The target is S-adenosylmethionine tRNA ribosyltransferase from Xanthomonadales.

Target sequence: MSARTRECLLALLRDNRDAGICPSEAARELAGQLGTEWRDLMRPVRLVAAELAREGRLEIRQDGKRVDILDARGPLRLHYRGW

Starting nanobody, numbered sequentially along the chain: QVQLQESGGGLVQAGGSLRLSCAASGRTFSKLALGWYRQAPGKERELVATILPRGRTIYADSVRGRFTIARDNAKNTVYLQMNSLNPEDTAVYYCNADLMLGDDDNYETYWGQGTQVTVSS

The predicted pose of the binder on its target:
Amino acid sequence: MSARTRECLLALLRDNRDAGICPSEAARELAGQLGTEWRDLMRPVRLVAAELAREGRLEIRQDGKRVDILDARGPLRLHYRGW
Amino acid sequence: QVQLQESGGGLVQAGGSLRLSCAASGRTFSKLALGWYRQAPGKERELVATILPRGRTIYADSVRGRFTIARDNAKNTVYLQMNSLNPEDTAVYYCNADLMLGDDDNYETYWGQGTQVTVSS
Repeated sequence: MSARTRECLLALLRDNRDAGICPSEAARELAGQLGTEWRDLMRPVRLVAAELAREGRLEIRQDGKRVDILDARGPLRLHYRGW
Repeated sequence: QVQLQESGGGLVQAGGSLRLSCAASGRTFSKLALGWYRQAPGKERELVATILPRGRTIYADSVRGRFTIARDNAKNTVYLQMNSLNPEDTAVYYCNADLMLGDDDNYETYWGQGTQVTVSS
């Protein structure tokens, strides 16, 4: 689960460098791969996103501004930081 | 406050094609994540395809390459083109809309009444 979620998230981030993605987009993509309900994948996706942010592999933005995951409320965009 | 009405279901032979349509009412069509789910007898409802407000499409692996989802914002309609149908695609297909109200955990979900697709061998 964790490794598949990580790979899915990184692939989506690389493919959407300009606009980024929201966590629900990743959850929906992973749900399509696993044949499960995307709403149930939101928590795993957020946890992996937080891990990737701590590693410097993505950044979290709100209203176009860089934010810390712990400070964020409301809609978020995840943007790729790796190459 | 979204109402969804499906059409286009029916009986088709294996290898055939159908196109499902779902008309949506309401002022928020361009903000909806629109999609199709299906439920076969004795099985749980499963995702078939979703098209997001920005146009990104997502497909279940079981239909990828055979089904295409598209939206027409001028007609407030989402379509599912189903090609190369097989008997395992037999199910009631439900149009779905999700209106995201803020963060990813705050949304309203709407469903159509469903349309039967039957694929005979």

All structures and binding outcomes here are computed predictions, not laboratory measurements.

## Mutant 1: D103R and D104T

Predicted affinity following D103R and D104T turns out lower than that of the starting design, our first running best. In the binder's CDR3, Asp103 only grazes target Gly74, while Asp104 rests against target Pro23, Ser24 and Met42. The mutant has no reliable pose, so contacts cannot show which replacement hurts.

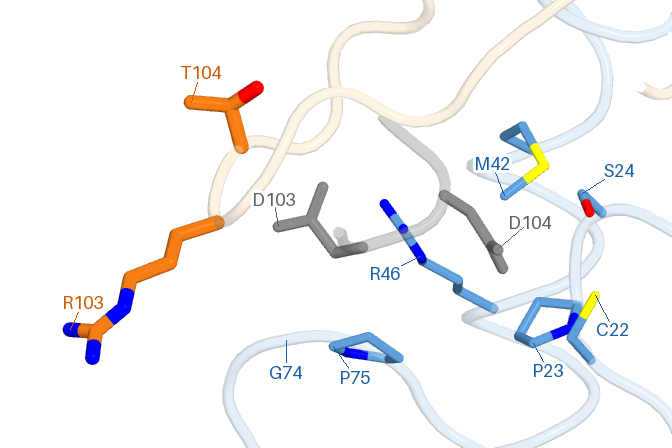
D103R and D104T laid onto the earlier pose near target Pro23 and Gly74, with old side chains gray, new ones orange and target residues blue. Only one of the repeated predictions is pictured each time, with dashes for its possible hydrogen bonds; only those that persist from model to model count as bonds in the text.

## Mutant 2: G102K and D103E

The G102K, D103E mutant is predicted to bind about as well as the running best, which stays. Before and after, these CDR3 positions only skim target Gly74 and Pro75. Binder Asp104 trades its contact with target Pro23 for a salt bridge to Arg73.

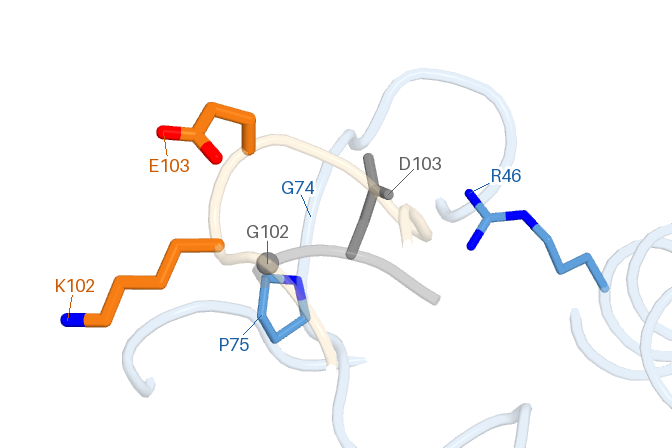
G102K and D103E near target Arg46, Gly74 and Pro75.

## Mutant 3: R54E and Y107W

Checked in silico, R54E with Y107W looks like a downgrade. Binder Arg54, in CDR2, sits near target Arg77, and binder Tyr107, in CDR3, lies against target Trp38. Reversing the charge might seem to relieve repulsion, yet the mutant cannot be placed confidently, leaving the loss unexplained.

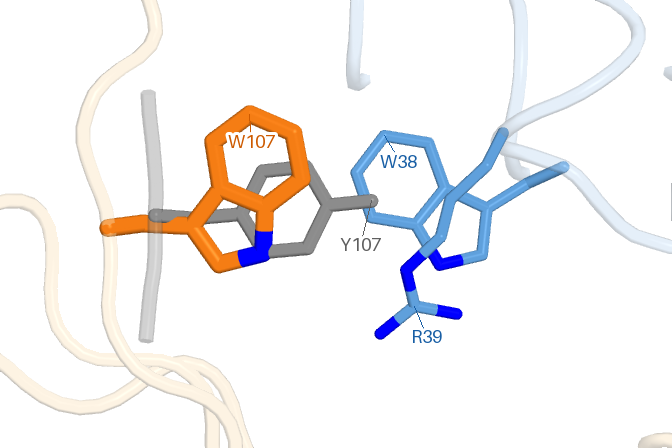
Y107W laid onto the earlier pose beside target Trp38 and Arg39.

## Mutant 4: D98V and D104N

With D98V and D104N, modelled binding suffers, and no dependable pose emerges. Binder Asp98, in CDR3, forms salt bridges with target Arg28 and Arg39, which valine cannot do. That is a plausible cause, although binder position 104 loses its charge too.

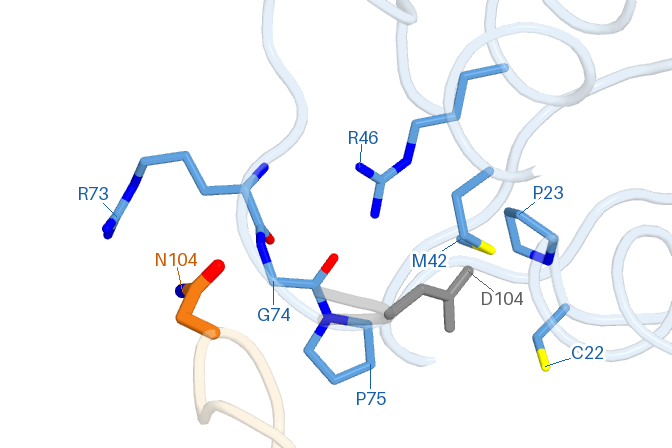
D104N laid onto the earlier pose near target Pro23 and Met42.

## Mutant 5: R54W and D104G

R54W with D104G: a worse predicted binder, with no trustworthy pose. Tryptophan adds bulk near target Arg77, while glycine removes the side chain that meets target Pro23, Ser24 and Met42 and may loosen the loop. Either could be responsible.

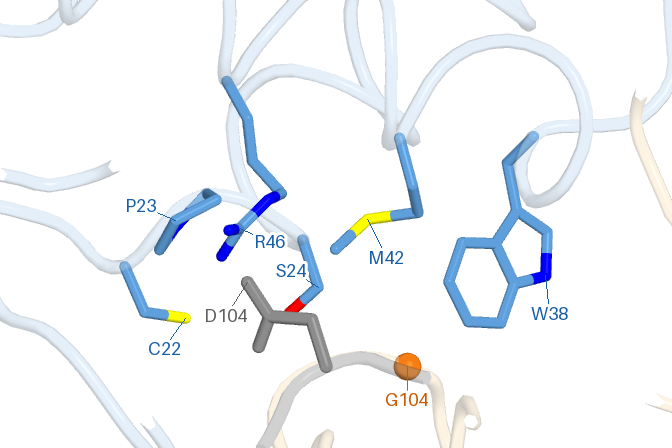
D104G near target Pro23, Ser24 and Met42.

## Mutant 6: D103L and Y107D

Computed affinity following D103L and Y107D turns out lower, and the pose is uncertain. Binder Asp103 has little contact to lose, so suspicion falls on replacing the aromatic ring against target Trp38 with a small, charged group.

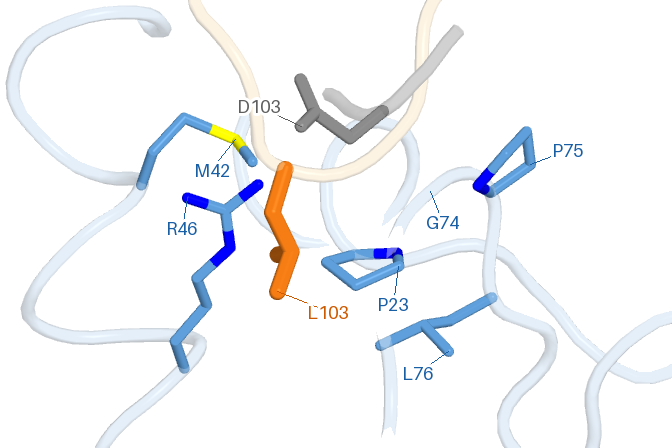
D103L laid onto the earlier pose near target Gly74 and Pro75.

## Mutant 7: A33Y and Y107W

The A33Y, Y107W mutant is predicted to bind far better and becomes the running best. In the binder's CDR1, Ala33 hardly reaches target Arg28, whereas tyrosine lies against it. Binder Trp107 keeps the contact with target Trp38 using a larger ring. Binder Ile58 and Asp103 also gain contacts with target Glu29 and Pro75, respectively.

Aromatic faces suit both arginine and tryptophan, so either replacement, or both, may contribute.

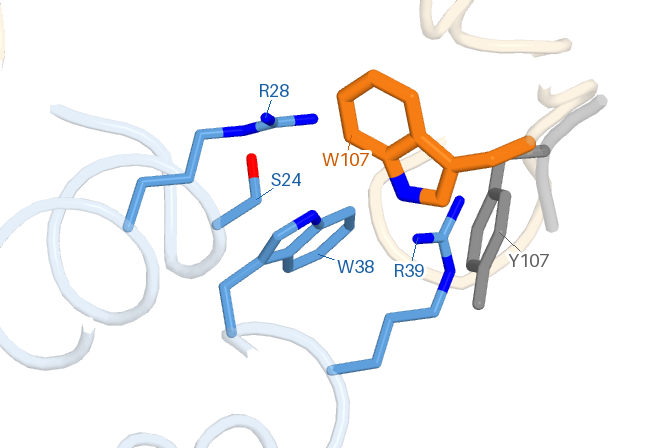
Y107W among target Ser24, Arg28, Trp38 and Arg39.

## Mutant 8: L52M and W107F

In silico, L52M with W107F looks like a step down. In CDR2, binder Met52 keeps leucine's contact with target Glu25 and adds Arg28, and binder Phe107 meets target Ser24 as well as Trp38. However, binder Asp104 loses its packing and hydrogen bond with target Ser24, and binder Asp103 loses target Pro75. The smaller ring may support CDR3 less well.

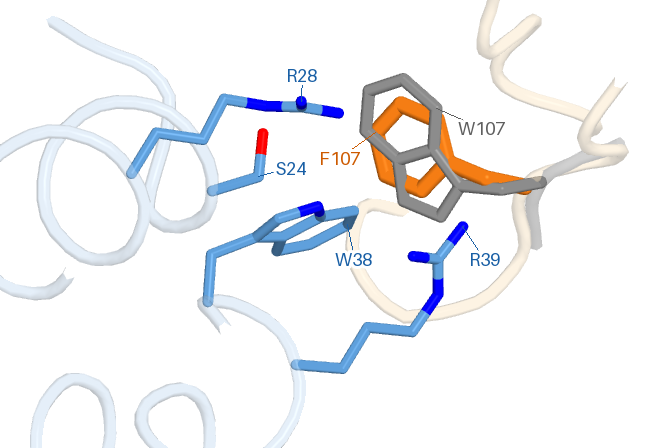
W107F beside target Ser24 and Trp38.

## Mutant 9: R56L and D105E

With R56L and D105E, predicted binding suffers and the pose changes. Two salt bridges disappear: binder Arg56 (CDR2) to target Glu29, and binder Asp105 (CDR3) to target Arg46. Leucine finds no steady partner, and glutamate lies against target Cys22 and Pro75 instead. Keeping a charge does not guarantee keeping its pairing.

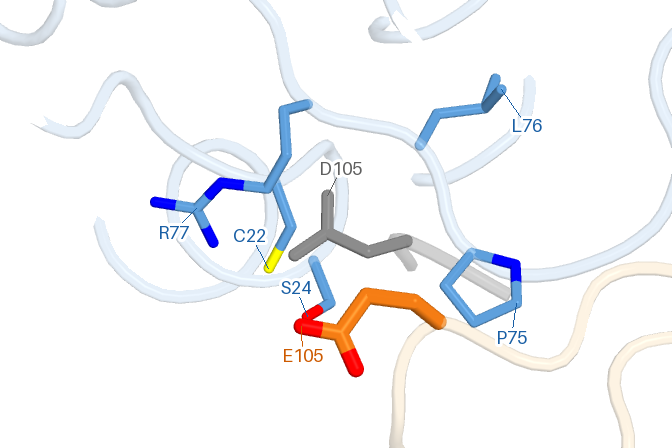
D105E near target Cys22 and Pro75, with the old binder laid onto the new pose.

## Mutant 10: L52I and D104N

L52I with D104N: a far better predicted binder, and the new running best. Binder Ile52 touches target Glu25 as leucine does. At binder position 104, aspartate hydrogen-bonds to the backbone of target Ser24, whereas asparagine bonds to that of Leu76 and nestles among Cys22, Pro23 and Pro75. Binder Arg56 gains a salt bridge to target Glu25.

A neutral amide plausibly suits this uncharged patch. Still, D104N also appears in the unsuccessful mutant 4, so context matters and it cannot take sole credit.

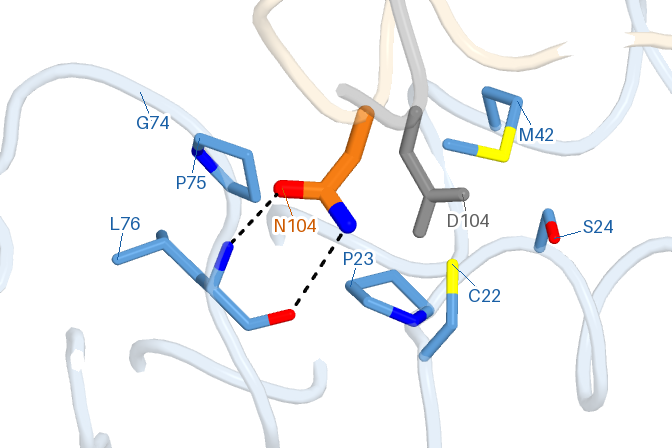
D104N among target Cys22, Pro23, Pro75 and Leu76.

## Mutant 11: D105F and T109S

Predicted affinity following D105F and T109S turns out higher, and both are carried forward. Binder position 105 gives up its salt bridge to target Arg46 and instead sets a ring against Pro23, Met42 and Arg46, a patch with ample nonpolar surface. In CDR3, binder Ser109 keeps threonine's hydrogen bond to target Arg39.

The binder's framework also joins in: Tyr37 and Arg45 reach target Glu37, and the tyrosine hydrogen-bonds to target Trp38. Neither replacement is tested alone.

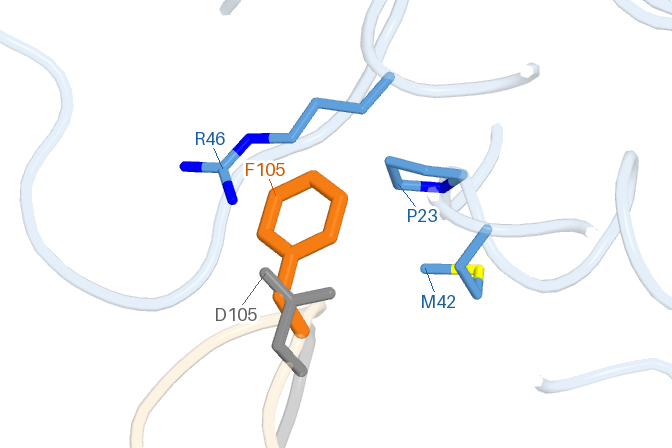
D105F beside target Pro23, Met42 and Arg46.

## Mutant 12: R56N and F105P

The R56N, F105P mutant is expected to bind far worse than the running best, and has no reliable pose. Asparagine cannot keep the salt bridge to target Glu25. Proline removes the aromatic ring from target Pro23, Met42 and Arg46 and constrains the backbone. Both losses may matter.

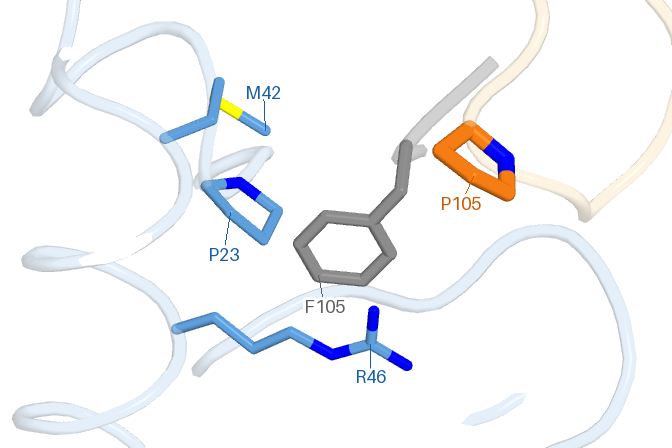
F105P laid onto the earlier pose beside target Pro23, Met42 and Arg46.

## Mutant 13: R54K and I58M

Checked computationally, R54K with I58M looks like a large downgrade. In CDR2, binder Lys54 keeps a positive charge near target Arg77 but loses arginine's packing against it. Binder Met58 retains target Arg28 and Glu29 and adds Glu25. The framework contacts with target Glu37 and Trp38 vanish, suggesting that even conservative replacements can shift the binder's seating.

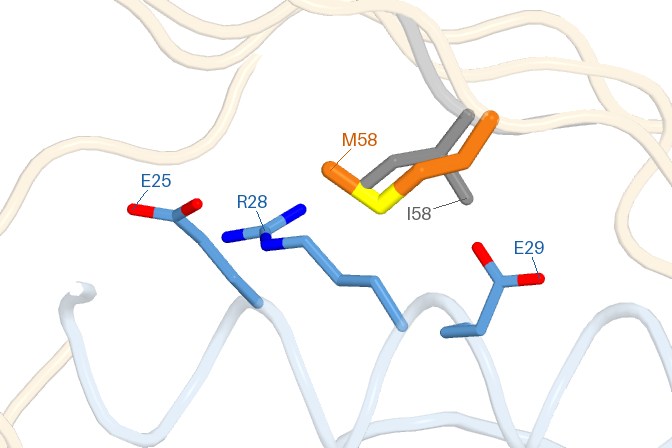
I58M beside target Glu25, Arg28 and Glu29.

## Mutant 14: Y33R and D98Y

With Y33R and D98Y, modelled binding suffers badly, and no dependable pose remains. Both original binder residues engage target Arg28, Tyr33 by packing and Asp98 by a salt bridge. The mutant removes that arginine's negative partner and introduces a positive neighbour, probably a poor electrostatic match.

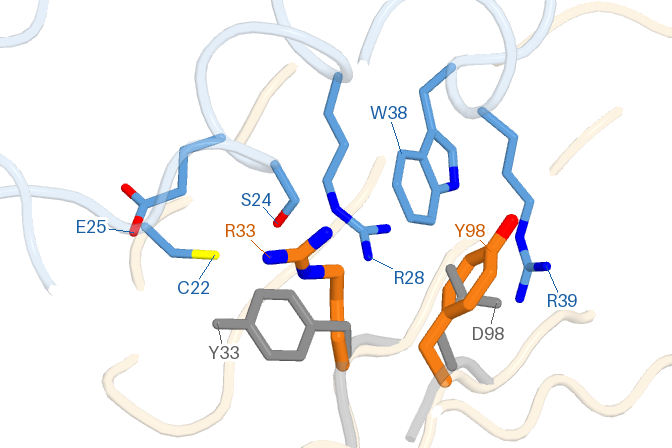
Y33R and D98Y laid onto the earlier pose near target Arg28 and Trp38.

## Mutant 15: M100I and D103W

M100I with D103W: a worse binder by prediction. In CDR3, binder Met100 rests on target Pro75, which isoleucine only brushes. Binder Trp103 reaches well beyond aspartate's contact with target Gly74, to Pro23, Arg46, Ile69 and Leu76. Yet packing with target Glu25, Gly32 and Glu37 is lost elsewhere, perhaps outweighing the local gain.

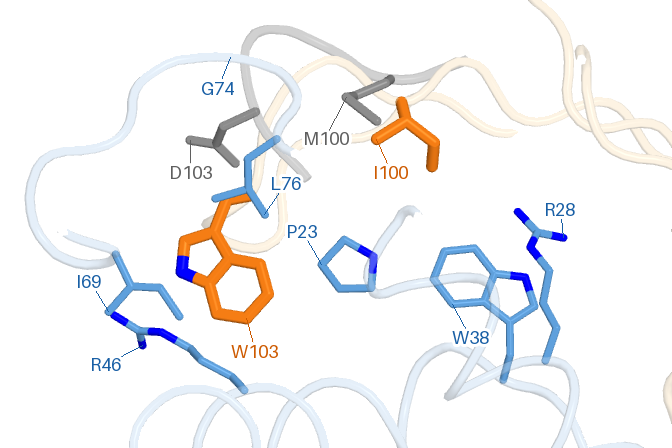
M100I and D103W near target Pro23, Trp38 and Gly74, with the old binder laid onto the new pose.

## Mutant 16: G102A and W107F

Computed affinity following G102A and W107F turns out far lower. Binder position 102 remains marginal to the interface. Binder Phe107 keeps target Ser24 and Trp38 but lacks tryptophan's contact with Cys22 and the backbone hydrogen bond to Arg39. Framework contacts with target Glu37 also go. Together with mutant 8, this suggests that the larger ring matters, though W107F is not isolated.

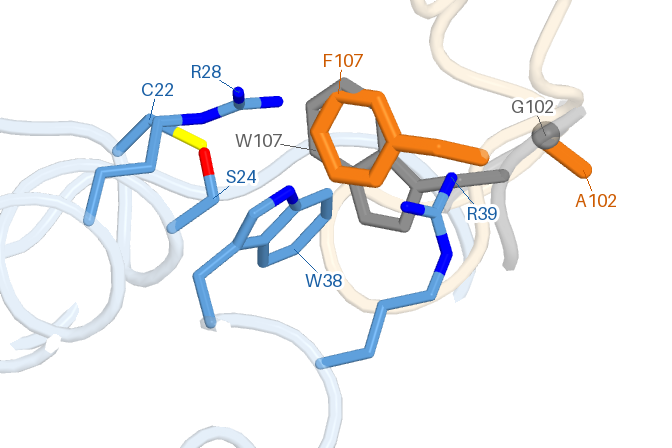
G102A and W107F with target Cys22, Ser24, Trp38 and Arg39.

## Mutant 17: N104K and F105W

The N104K, F105W mutant is predicted to bind far worse than the running best. Binder Lys104 loses the hydrogen bond to target Leu76 and brings a positive charge near Arg46, probably causing repulsion. Binder Trp105 keeps target Met42 and Arg46 but loses Pro23. Framework contacts with target Glu37 and Trp38 are lost too.

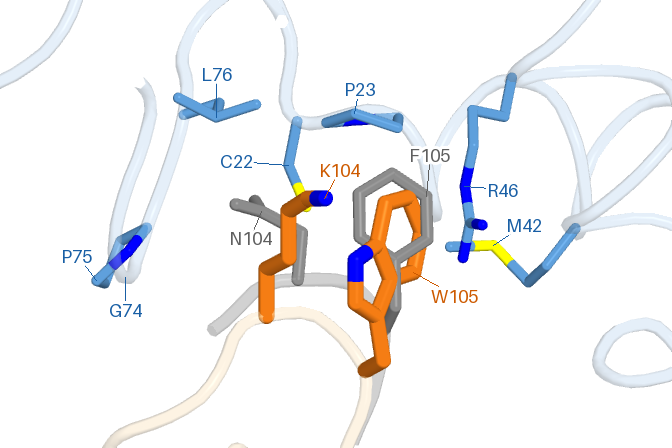
N104K and F105W near target Pro23, Met42, Arg46 and Leu76.

## What this target wants

The overall best is mutant 11, carrying A33Y, L52I, D104N, D105F, Y107W and T109S. It has a confidently modelled interface and is predicted to bind far better than the start.

Final sequence: QVQLQESGGGLVQAGGSLRLSCAASGRTFSKLYLGWYRQAPGKERELVATIIPRGRTIYADSVRGRFTIARDNAKNTVYLQMNSLNPEDTAVYYCNADLMLGDNFNWESYWGQGTQVTVSS

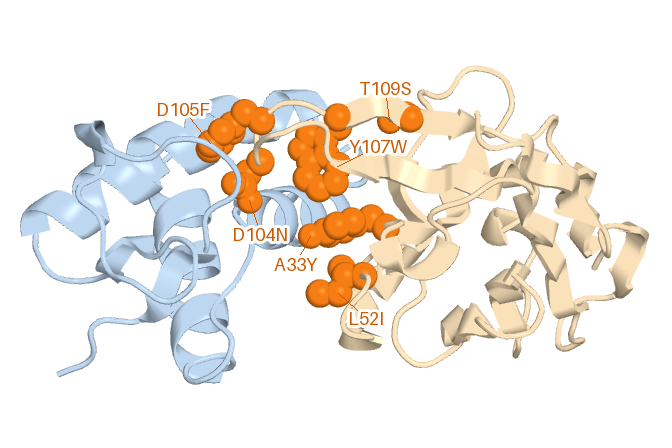
The final complex, with the target pale blue, the binder pale orange and side chains that differ from the start as orange spheres.

Because replacements come in pairs, preferences at single positions are inferences. The predictions favor surrounding target Arg28 with an aromatic at binder position 33 and an acid at 98. In the binder's CDR3, they favor tryptophan at 107 against target Trp38, a neutral amide at 104 by the backbone of target Leu76, phenylalanine at 105 on target Pro23 and Met42, and a small hydroxyl side chain at 109 for target Arg39.

In the binder's CDR2, they favor branched hydrophobic residues at 52 and 58 along the target helix, with Arg56 pairing with target Glu25. Framework contacts with target Glu37 and Trp38 also appear worth preserving.

The predictions argue against positive charge at binder positions 33 or 104, a smaller side chain at 107, proline at 105, and removing binder Asp98, Arg56 or even Arg54, despite its like-charged neighbour on the target.